Changing side chains in a minibinder against a plant TIR domain

The binder covers a surface formed by a helix, several strands and the adjoining loops of its target, a TIR domain-containing protein from the legume tribe Phaseoleae. Aliphatic and aromatic side chains lie there among lysines and acidic groups. All structures and binding effects described here are computed, and none has been measured.

Target sequence: MGEHGEEEERLGFTYDVFISFRGEDTRNNFIGHLRRELDGKGIKSFNDDKNMRTGESLPPDLSKAIEESKIFIVVFSENYASSRWCLDELVRIIERSKMKEKKQLVYPVFYHVDPSDIRHERNSFGKHMKAHENDIAKESQMQAWRSALSQAVDFPGKHITTGYV

Starting sequence of the 81-residue minibinder: QNRLIAVVIPDDDNPDTADLLILKLSEDELYALVIEDLSPEEAREIAEEAEEYEDVDDLEEMLREYLGKAFERNFGGFRRR

The predicted pose of the binder on its target:
């Protein structure tokens, strides 16, 4: 293992997959299954467990991980937007998806949430965004979060459903 | 690096269904697909089949054939492309 971090950062990706999620909502089988499969296939992933960081944003290497991940899996769940850290993370992910120097894919997963609720700030997403507004978040920050949420649900994801259960 | 990864994702609220996530992570191609509301047996079968492919277009042809049969059986002739 060499000390070529600067050149590796310029030439490639440290991570294959970055998983953006709210740990409380996506416990147990979903993230655990994904991590186990990725590990078993030798796929490098970054996934920051935010369970104990609710209400705080302390990402020591977050910016580097976002810059150096090939694909972002954004797991939208009931309480995703309650975390300023998840929202700040999402803003950074959306910024990376627009850069043409690297091919970085964003794939939203709507985990028991309706994407229209995200776009239109309904139900849980509406409650959380209003709470942030009442907590004296700056207008520019609120606008960045709203823009990131709206853009995230517009990414072309392939969702196939059988329609029957 | 041209490998397809298939992950079966259980549904917390409905154990009779599962979701399937398929990824391709290569220098030339990134691909992600979610298939929702499969039976756990269907998800496992598709996951095993999907990992035999390297070409995304071939994978999607297999999925269309498999899911088209499921849609046709369940919807009685209603069809999606």
């Amino acid at each position: 293992m060499g000390e070529h971090g600067e050149e590796e950062e310029r030439l490639g990706f440290t991570y294959d997959v970055f998983i953006s999620f709210r740990g409380e909502d996506t416990r147990n089988n979903f993230i655990g299954h994904l991590r186990r499969e990725l590990d078993g296939k030798g796929i490098k992933s970054f996934n920051d467990d935010k369970n104990m960081r609710t209400g705080e944003s302390l990402p020591p290497d977050l910016s580097k991980a976002i810059e150096e991940s090939k694909i972002f899996i954004v797991v939208f769940s009931e309480n995703y937007a309650s975390s300023r850290w998840c929202l700040d993370e999402l803003v950074r992910i959306i910024e990376r998806s627009k850069m043409k120097e690297k091919k970085q894919l964003v794939y939203p997963v709507f985990y028991h949430v309706d994407p229209s609720d995200i776009r239109h700030e309904r139900n849980s997403f509406g409650k959380h965004m209003k709470a942030h507004e009442n907590d004296i978040a700056k207008e520019s920050q609120m606008q960045a979060w709203r823009s990131a949420l709206s853009q995230a649900v517009d990414f072309p994801g392939k969702h196939i459903t059988t329609g029957y259960v | 690096q041209n490998r397809l990864i298939a992950v079966v994702i259980p549904d917390d609220d409905n154990p009779d269904t599962a979701d399937l996530l398929i990824l391709k992570l290569s220098e030339d191609e990134l691909y992600a697909l979610v298939i929702e509301d499969l039976s756990p047996e269907e998800a496992r079968e598709i996951a095993e089949e999907a990992e035999e492919y390297e070409d995304v277009d071939d994978l999607e042809e297999m999925l269309r054939e498999y899911l088209g049969k499921a849609f046709e059986r369940n919807f009685g002739g209603f069809r999606r492309r």

At the start, the binder's first strand lies along the target helix bearing Phe30, His33, Glu37 and Lys41, while its third strand meets target Leu105 and Tyr107. Each variant is made from the current lead, the best design so far, and compared with it.

The first variant changes Lys69 to Glu in the binder's third helix, where the lysine has no steady contact with the target. Computed binding goes up sharply, and this becomes the current lead. The glutamate also lacks a steady partner, but the binder shifts, bringing its Val7 against target Leu38 and Lys41 and its Leu30 against target Ile71. The charge reversal may suit a surface with several lysines, though no direct contact explains the gain.

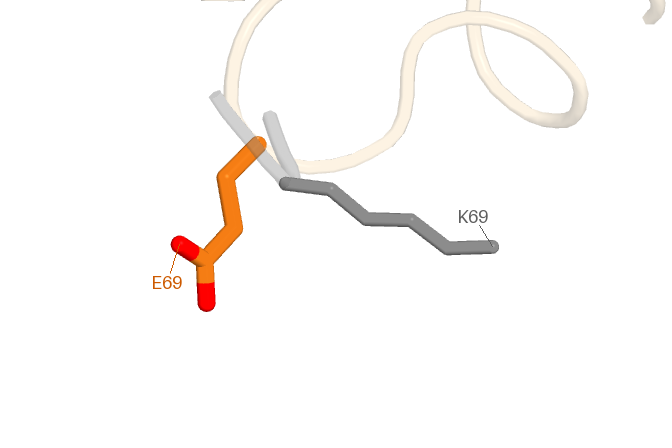
Lys69 to Glu, with the old side chain gray and the new one orange; target residues, blue in other close-ups, are too distant to be drawn. The close-ups each come from a single predicted structure, whose polar contacts are dashed; only those that persist from model to model count as bonds in the text.

Next comes Leu25 to Ile in a binder loop. The leucine rests against target Asp16, Lys70 and Ile71, and its backbone hydrogen-bonds to Lys70. The result is a large predicted loss. The binder sits differently, and isoleucine keeps only the Ile71 contact. Since the two side chains are isomers, shape is the likely cause: isoleucine branches closer to the backbone.

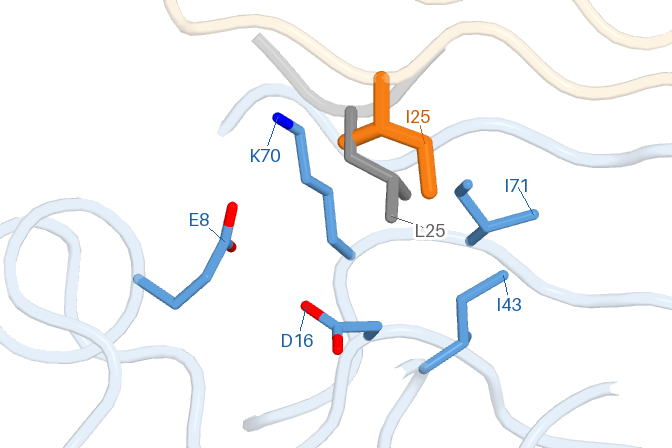
Leu25 to Ile beside target Asp16, Ile43, Lys70 and Ile71.

Two binder loop changes follow together, Asp12 to Ile and Asp28 to Glu. Asp12 touches target Asn29 and hydrogen-bonds to His33, while the backbone of Asp28 bonds to target Lys103. The pair is predicted to destabilize the complex strongly. Ile12 keeps its neighbours without the hydrogen bond, Glu28 has no lasting contact, and binder Val7 leaves target Leu38 and Lys41. Either change could be responsible.

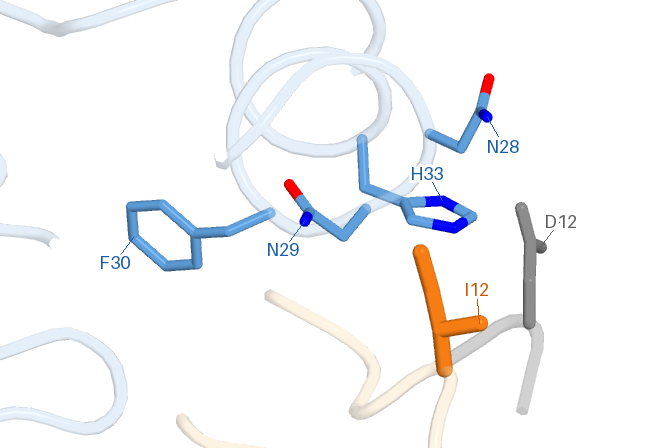
Asp12 to Ile near target Asn28, Asn29, Phe30 and His33.

Another variant combines Ile9 to Phe in the first strand with Phe78 to Gln in a loop. Ile9 contacts target Phe30 and Leu34, and Phe78 contacts target Tyr107 and Pro156. Computed binding is about level, so neither change is kept. Phe9 adds target His33, and Gln78 adds target Leu105 and a hydrogen bond to the Val106 backbone. These gains may be offset elsewhere, as binder Val7 loses target Leu38.

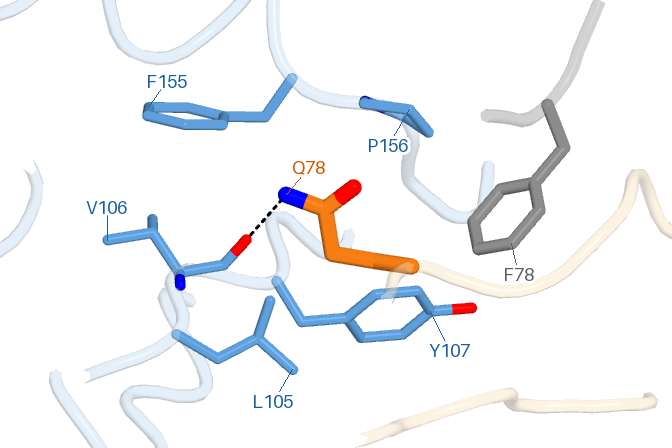
Phe78 to Gln near target Leu105, Val106, Tyr107 and Pro156, with the old binder overlaid on the new pose.

Leu25 to Gln is then paired with Glu36 to Trp. Leu25 sits against target Asp16, Lys70 and Ile71. Glu36, in another binder loop, forms a salt bridge with target Lys158, touches Ile160 and hydrogen-bonds to Thr161 and Thr162. Computed binding goes down steeply. The binder cannot be placed reliably, so its new contacts are unknown. Both a polar group at a hydrophobic contact and the removal of the carboxylate are plausible causes.

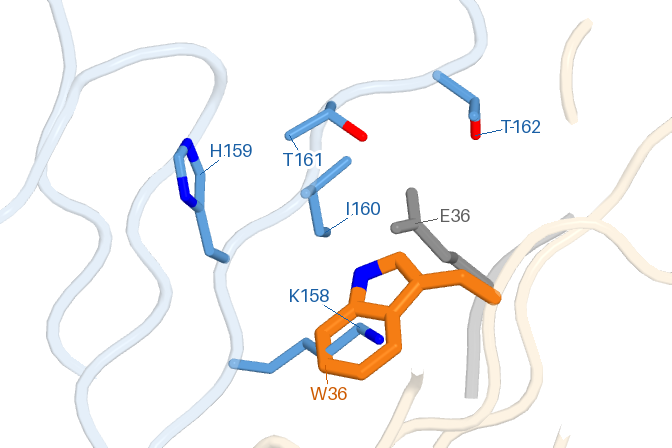
Glu36 to Trp, overlaid on the earlier pose beside target Lys158 through Thr162.

The next variant changes Asp11 to Ala, at a loop position touching target Gly163, and Leu25 to Phe, against target Asp16, Lys70 and Ile71. Together they are predicted to diminish binding. Ala11 only grazes target His33, while Phe25 keeps the leucine's neighbours and adds target Val17 and Ile43, but loses the backbone hydrogen bond. The larger ring may displace the loop, although its effect cannot be separated from the alanine's.

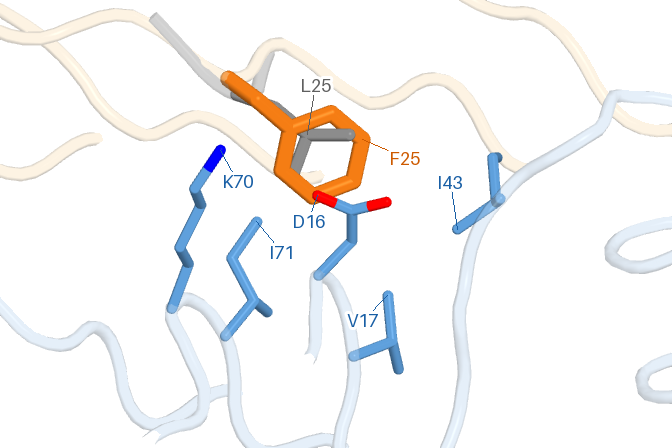
Leu25 to Phe among target Asp16, Val17, Ile43, Lys70 and Ile71.

A single change, Leu25 to Arg, replaces the same leucine beside target Asp16, Lys70 and Ile71. The predicted loss is large, and no dependable binding arrangement emerges. Arginine could in principle pair with target Asp16, but its long, charged side chain probably fits poorly against Ile71 and next to the positive Lys70.

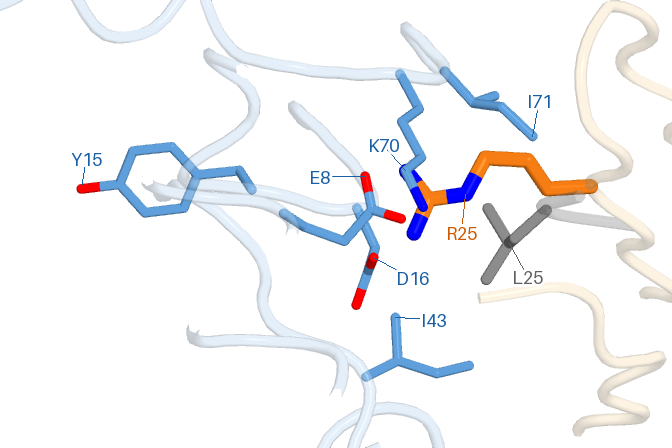
Leu25 to Arg, overlaid on the earlier pose near target Asp16, Ile43, Lys70 and Ile71.

Pro10 to Thr and Arg80 to Tyr come together. Pro10, in the first strand, leans on target His33, whereas Arg80, near the binder's C-terminus, has no regular partner. This variant is predicted to destabilize the complex greatly. Thr10 merely brushes target Phe30 and His33. Tyr80 reaches target Lys103, but binder Asp28 loses its bond to that lysine, and binder Val7 and Leu30 lose some packing. The proline's rigid ring may help seat the strand, or the tyrosine may intrude.

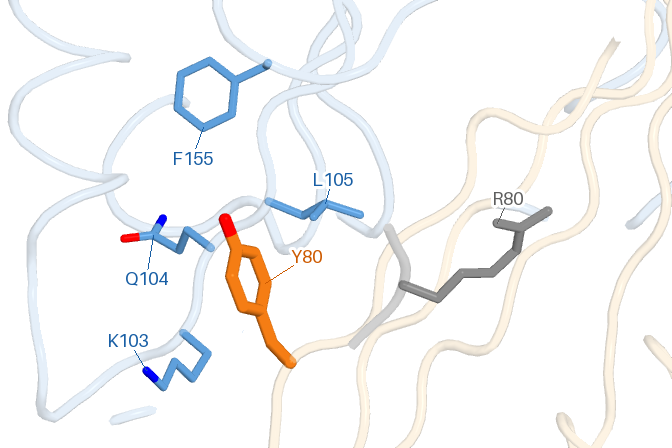
Arg80 to Tyr near target Lys103, Gln104 and Leu105, with the old binder overlaid on the new pose.

Ile5 to Tyr alters a first-strand residue lying against target Lys41 and Ile43. It is predicted to stabilize the complex, and it joins Glu69 in the current lead. The tyrosine itself touches only Ile43, but the binder shifts so that its Leu33 meets target Lys158, His159 and Ile160, while its Ile9, Val34 and Glu36 give up some packing. The benefit may therefore come from repositioning the binder as a whole.

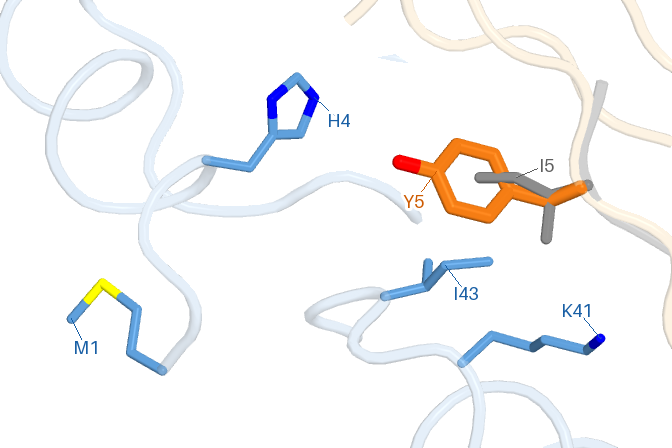
Ile5 to Tyr near target Met1, His4, Lys41 and Ile43.

On this background, Leu25 to Gln is combined with Leu63 to Ile. Leu25 now touches target Asp16, Ile43 and Ile71 and retains its backbone bond to Lys70. Leu63, in the second helix, scarcely reaches target Ile160. Computed binding falls far below that of the current lead, and the binder's position is uncertain. Neither change is isolated, but the earlier losses at position 25 point toward the glutamine.

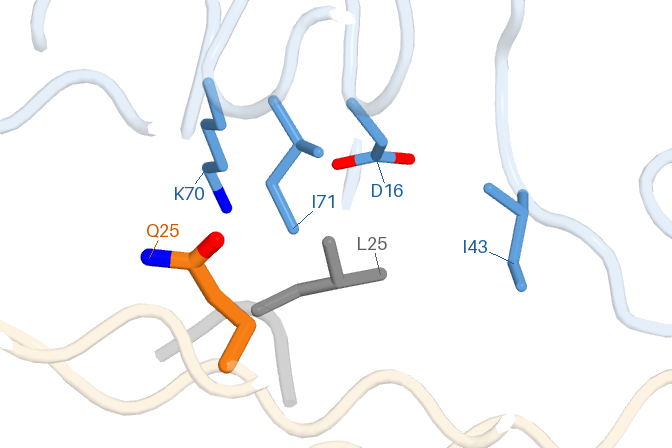
Leu25 to Gln, overlaid on the earlier pose among target Asp16, Ile43, Lys70 and Ile71.

The following variant changes Asp19 to Phe in the second strand and Val34 to Met in the third. Asp19 makes no persistent contact. Val34 lies against target Tyr107, with backbone hydrogen bonds to that residue, Lys158 and Ile160. The pair is predicted to boost binding, and both changes pass into the current lead.

Phe19 now meets target Phe30 and Ile160. Met34 contacts target Phe30, Tyr107, Val109 and Lys158, keeping only the Tyr107 hydrogen bond. The binder shifts again, so that its Ile9 gains target His33 and Leu34 and its Leu33 loses the recently acquired contacts. The two larger nonpolar side chains probably cover the hydrophobic patch around target Phe30 more fully, though neither can be credited alone.

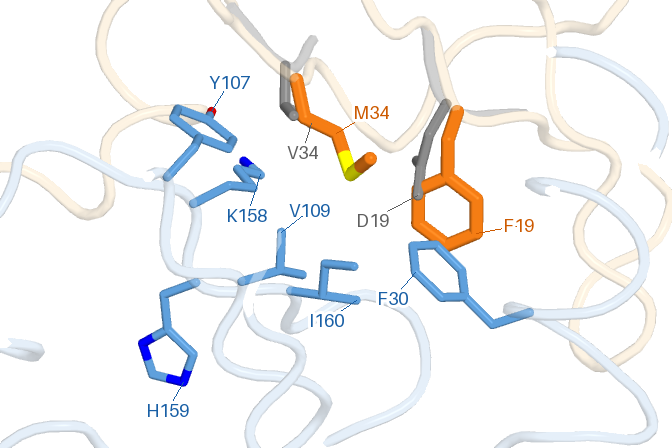
Asp19 to Phe and Val34 to Met with target Phe30, Tyr107, Val109, Lys158 and Ile160.

Glu36 to Ser shortens the binder side chain that pairs with target Lys158, touches Ile160 and hydrogen-bonds to Thr161 and Thr162. Predicted binding hardly moves, and the current lead stands. Serine makes just a hydrogen bond to Lys158. The glutamate's network thus seems to add little overall, perhaps because its polar groups interact about as well with water.

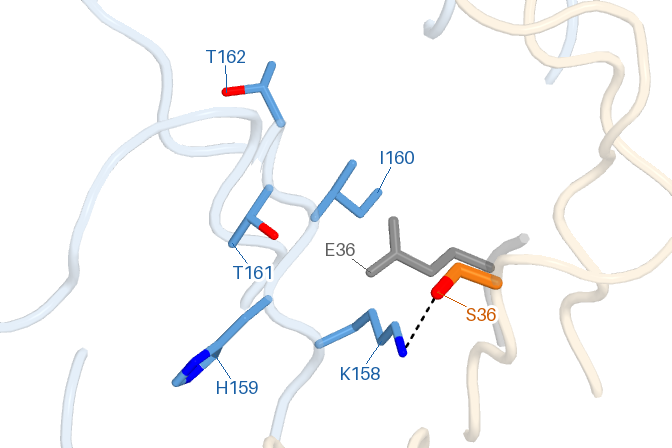
Glu36 to Ser beside target Lys158 through Thr162.

Arg80 to Phe replaces a binder loop residue that still has no settled contact. There is no clear predicted gain or loss, and arginine stays. The ring lies against target Lys103, a contact that may be too peripheral to matter. This tolerance suggests that Pro10 to Thr drove the loss in the Tyr80 variant, although both the ring and the background differ.

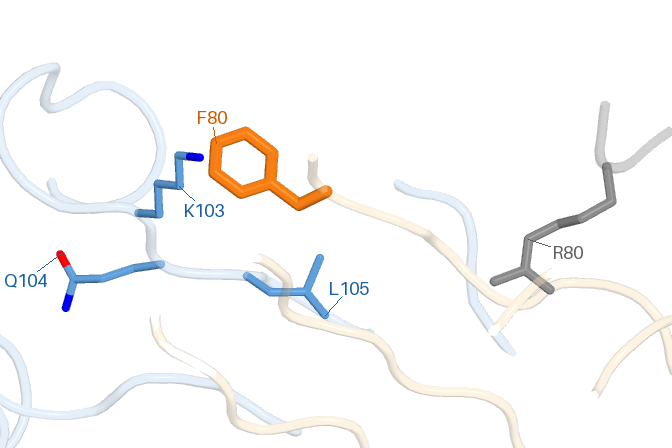
Arg80 to Phe near target Lys103, Gln104 and Leu105, with the old binder overlaid on the new pose.

Leu30 to Pro is tried with Glu36 to Lys. In the binder's third strand, Leu30 touches target Lys70, Ile71 and Lys103 through Leu105, while Glu36 holds its network around target Lys158. Computed binding stays about the same, and the pair is not carried forward. Pro30 retains target Ile71, Lys103 and Leu105, and Lys36 simply rests against Lys158. Among other losses, binder Leu25 leaves target Ile71 and binder Asp28 releases target Lys103. New contacts, from binder Asp13 to target His112 and binder Glu27 to target Phe13, may compensate.

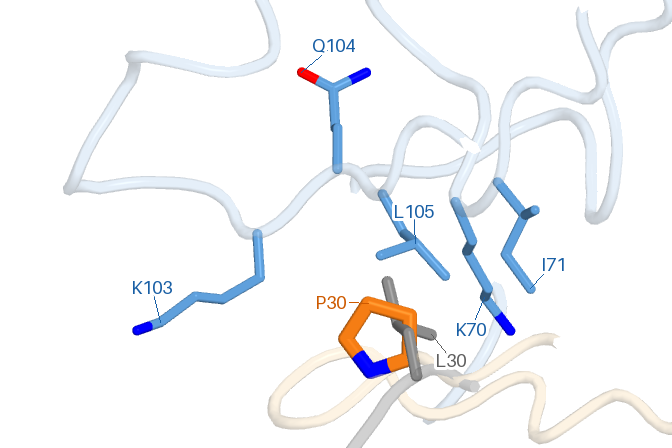
Leu30 to Pro among target Lys70, Ile71, Lys103, Gln104 and Leu105.

Asp12 to Leu changes the binder loop residue that touches and hydrogen-bonds to target His33. The complex is predicted to be about as stable as before, so aspartate remains. Leucine still touches His33, suggesting that the hydrogen bond is dispensable. The earlier loss with Asp12 to Ile may then reflect isoleucine's branching or the accompanying Asp28 to Glu.

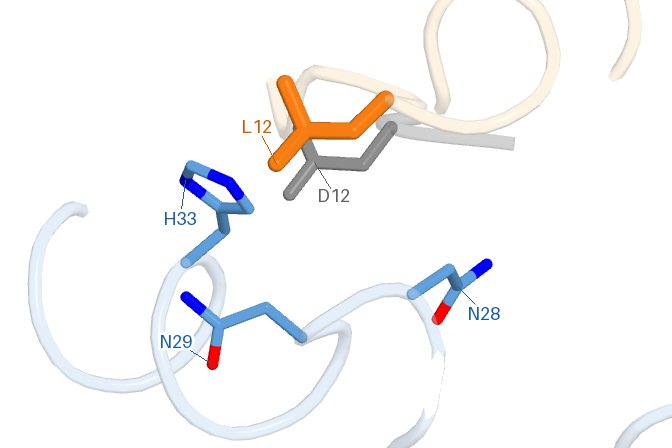
Asp12 to Leu near target Asn28, Asn29 and His33.

The best design overall carries Ile5 to Tyr, Asp19 to Phe, Val34 to Met and Lys69 to Glu. It shows a large predicted gain over the start, with a confidently modelled interface.

Final sequence: QNRLYAVVIPDDDNPDTAFLLILKLSEDELYALMIEDLSPEEAREIAEEAEEYEDVDDLEEMLREYLGEAFERNFGGFRRR

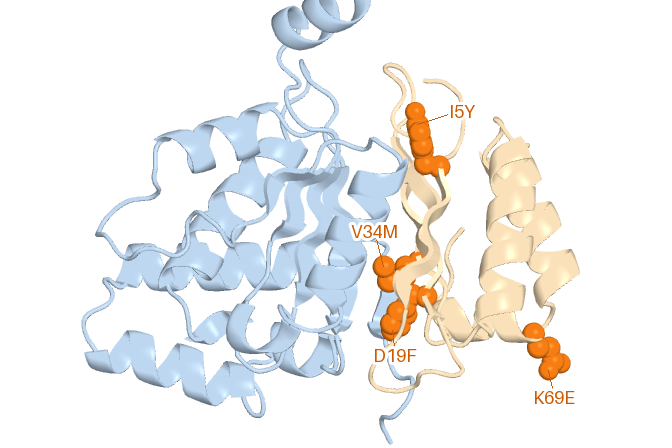
The final complex, with the target pale blue, the binder pale orange and side chains that differ from the start shown as orange spheres.

The predictions favor a binder that covers this target's hydrophobic patches with well-fitted nonpolar side chains. Binder Tyr5 meets target Ile43, and binder Val7, Ile9 and Pro10 follow the target helix. An aromatic ring at binder position 19 together with a flexible methionine at 34 suits the patch formed by target Phe30, Tyr107, Val109 and Ile160. Away from direct contact, glutamate is favored over lysine at binder position 69, while the polar contacts at 12 and 36 appear replaceable.

The clearest predicted preference is for leucine at binder position 25, beside target Asp16, Ile43 and Ile71. Isoleucine and arginine are best avoided there, and probably glutamine and phenylalanine too. On weaker evidence from paired changes, the predictions also favor keeping the binder's Pro10 and Asp28.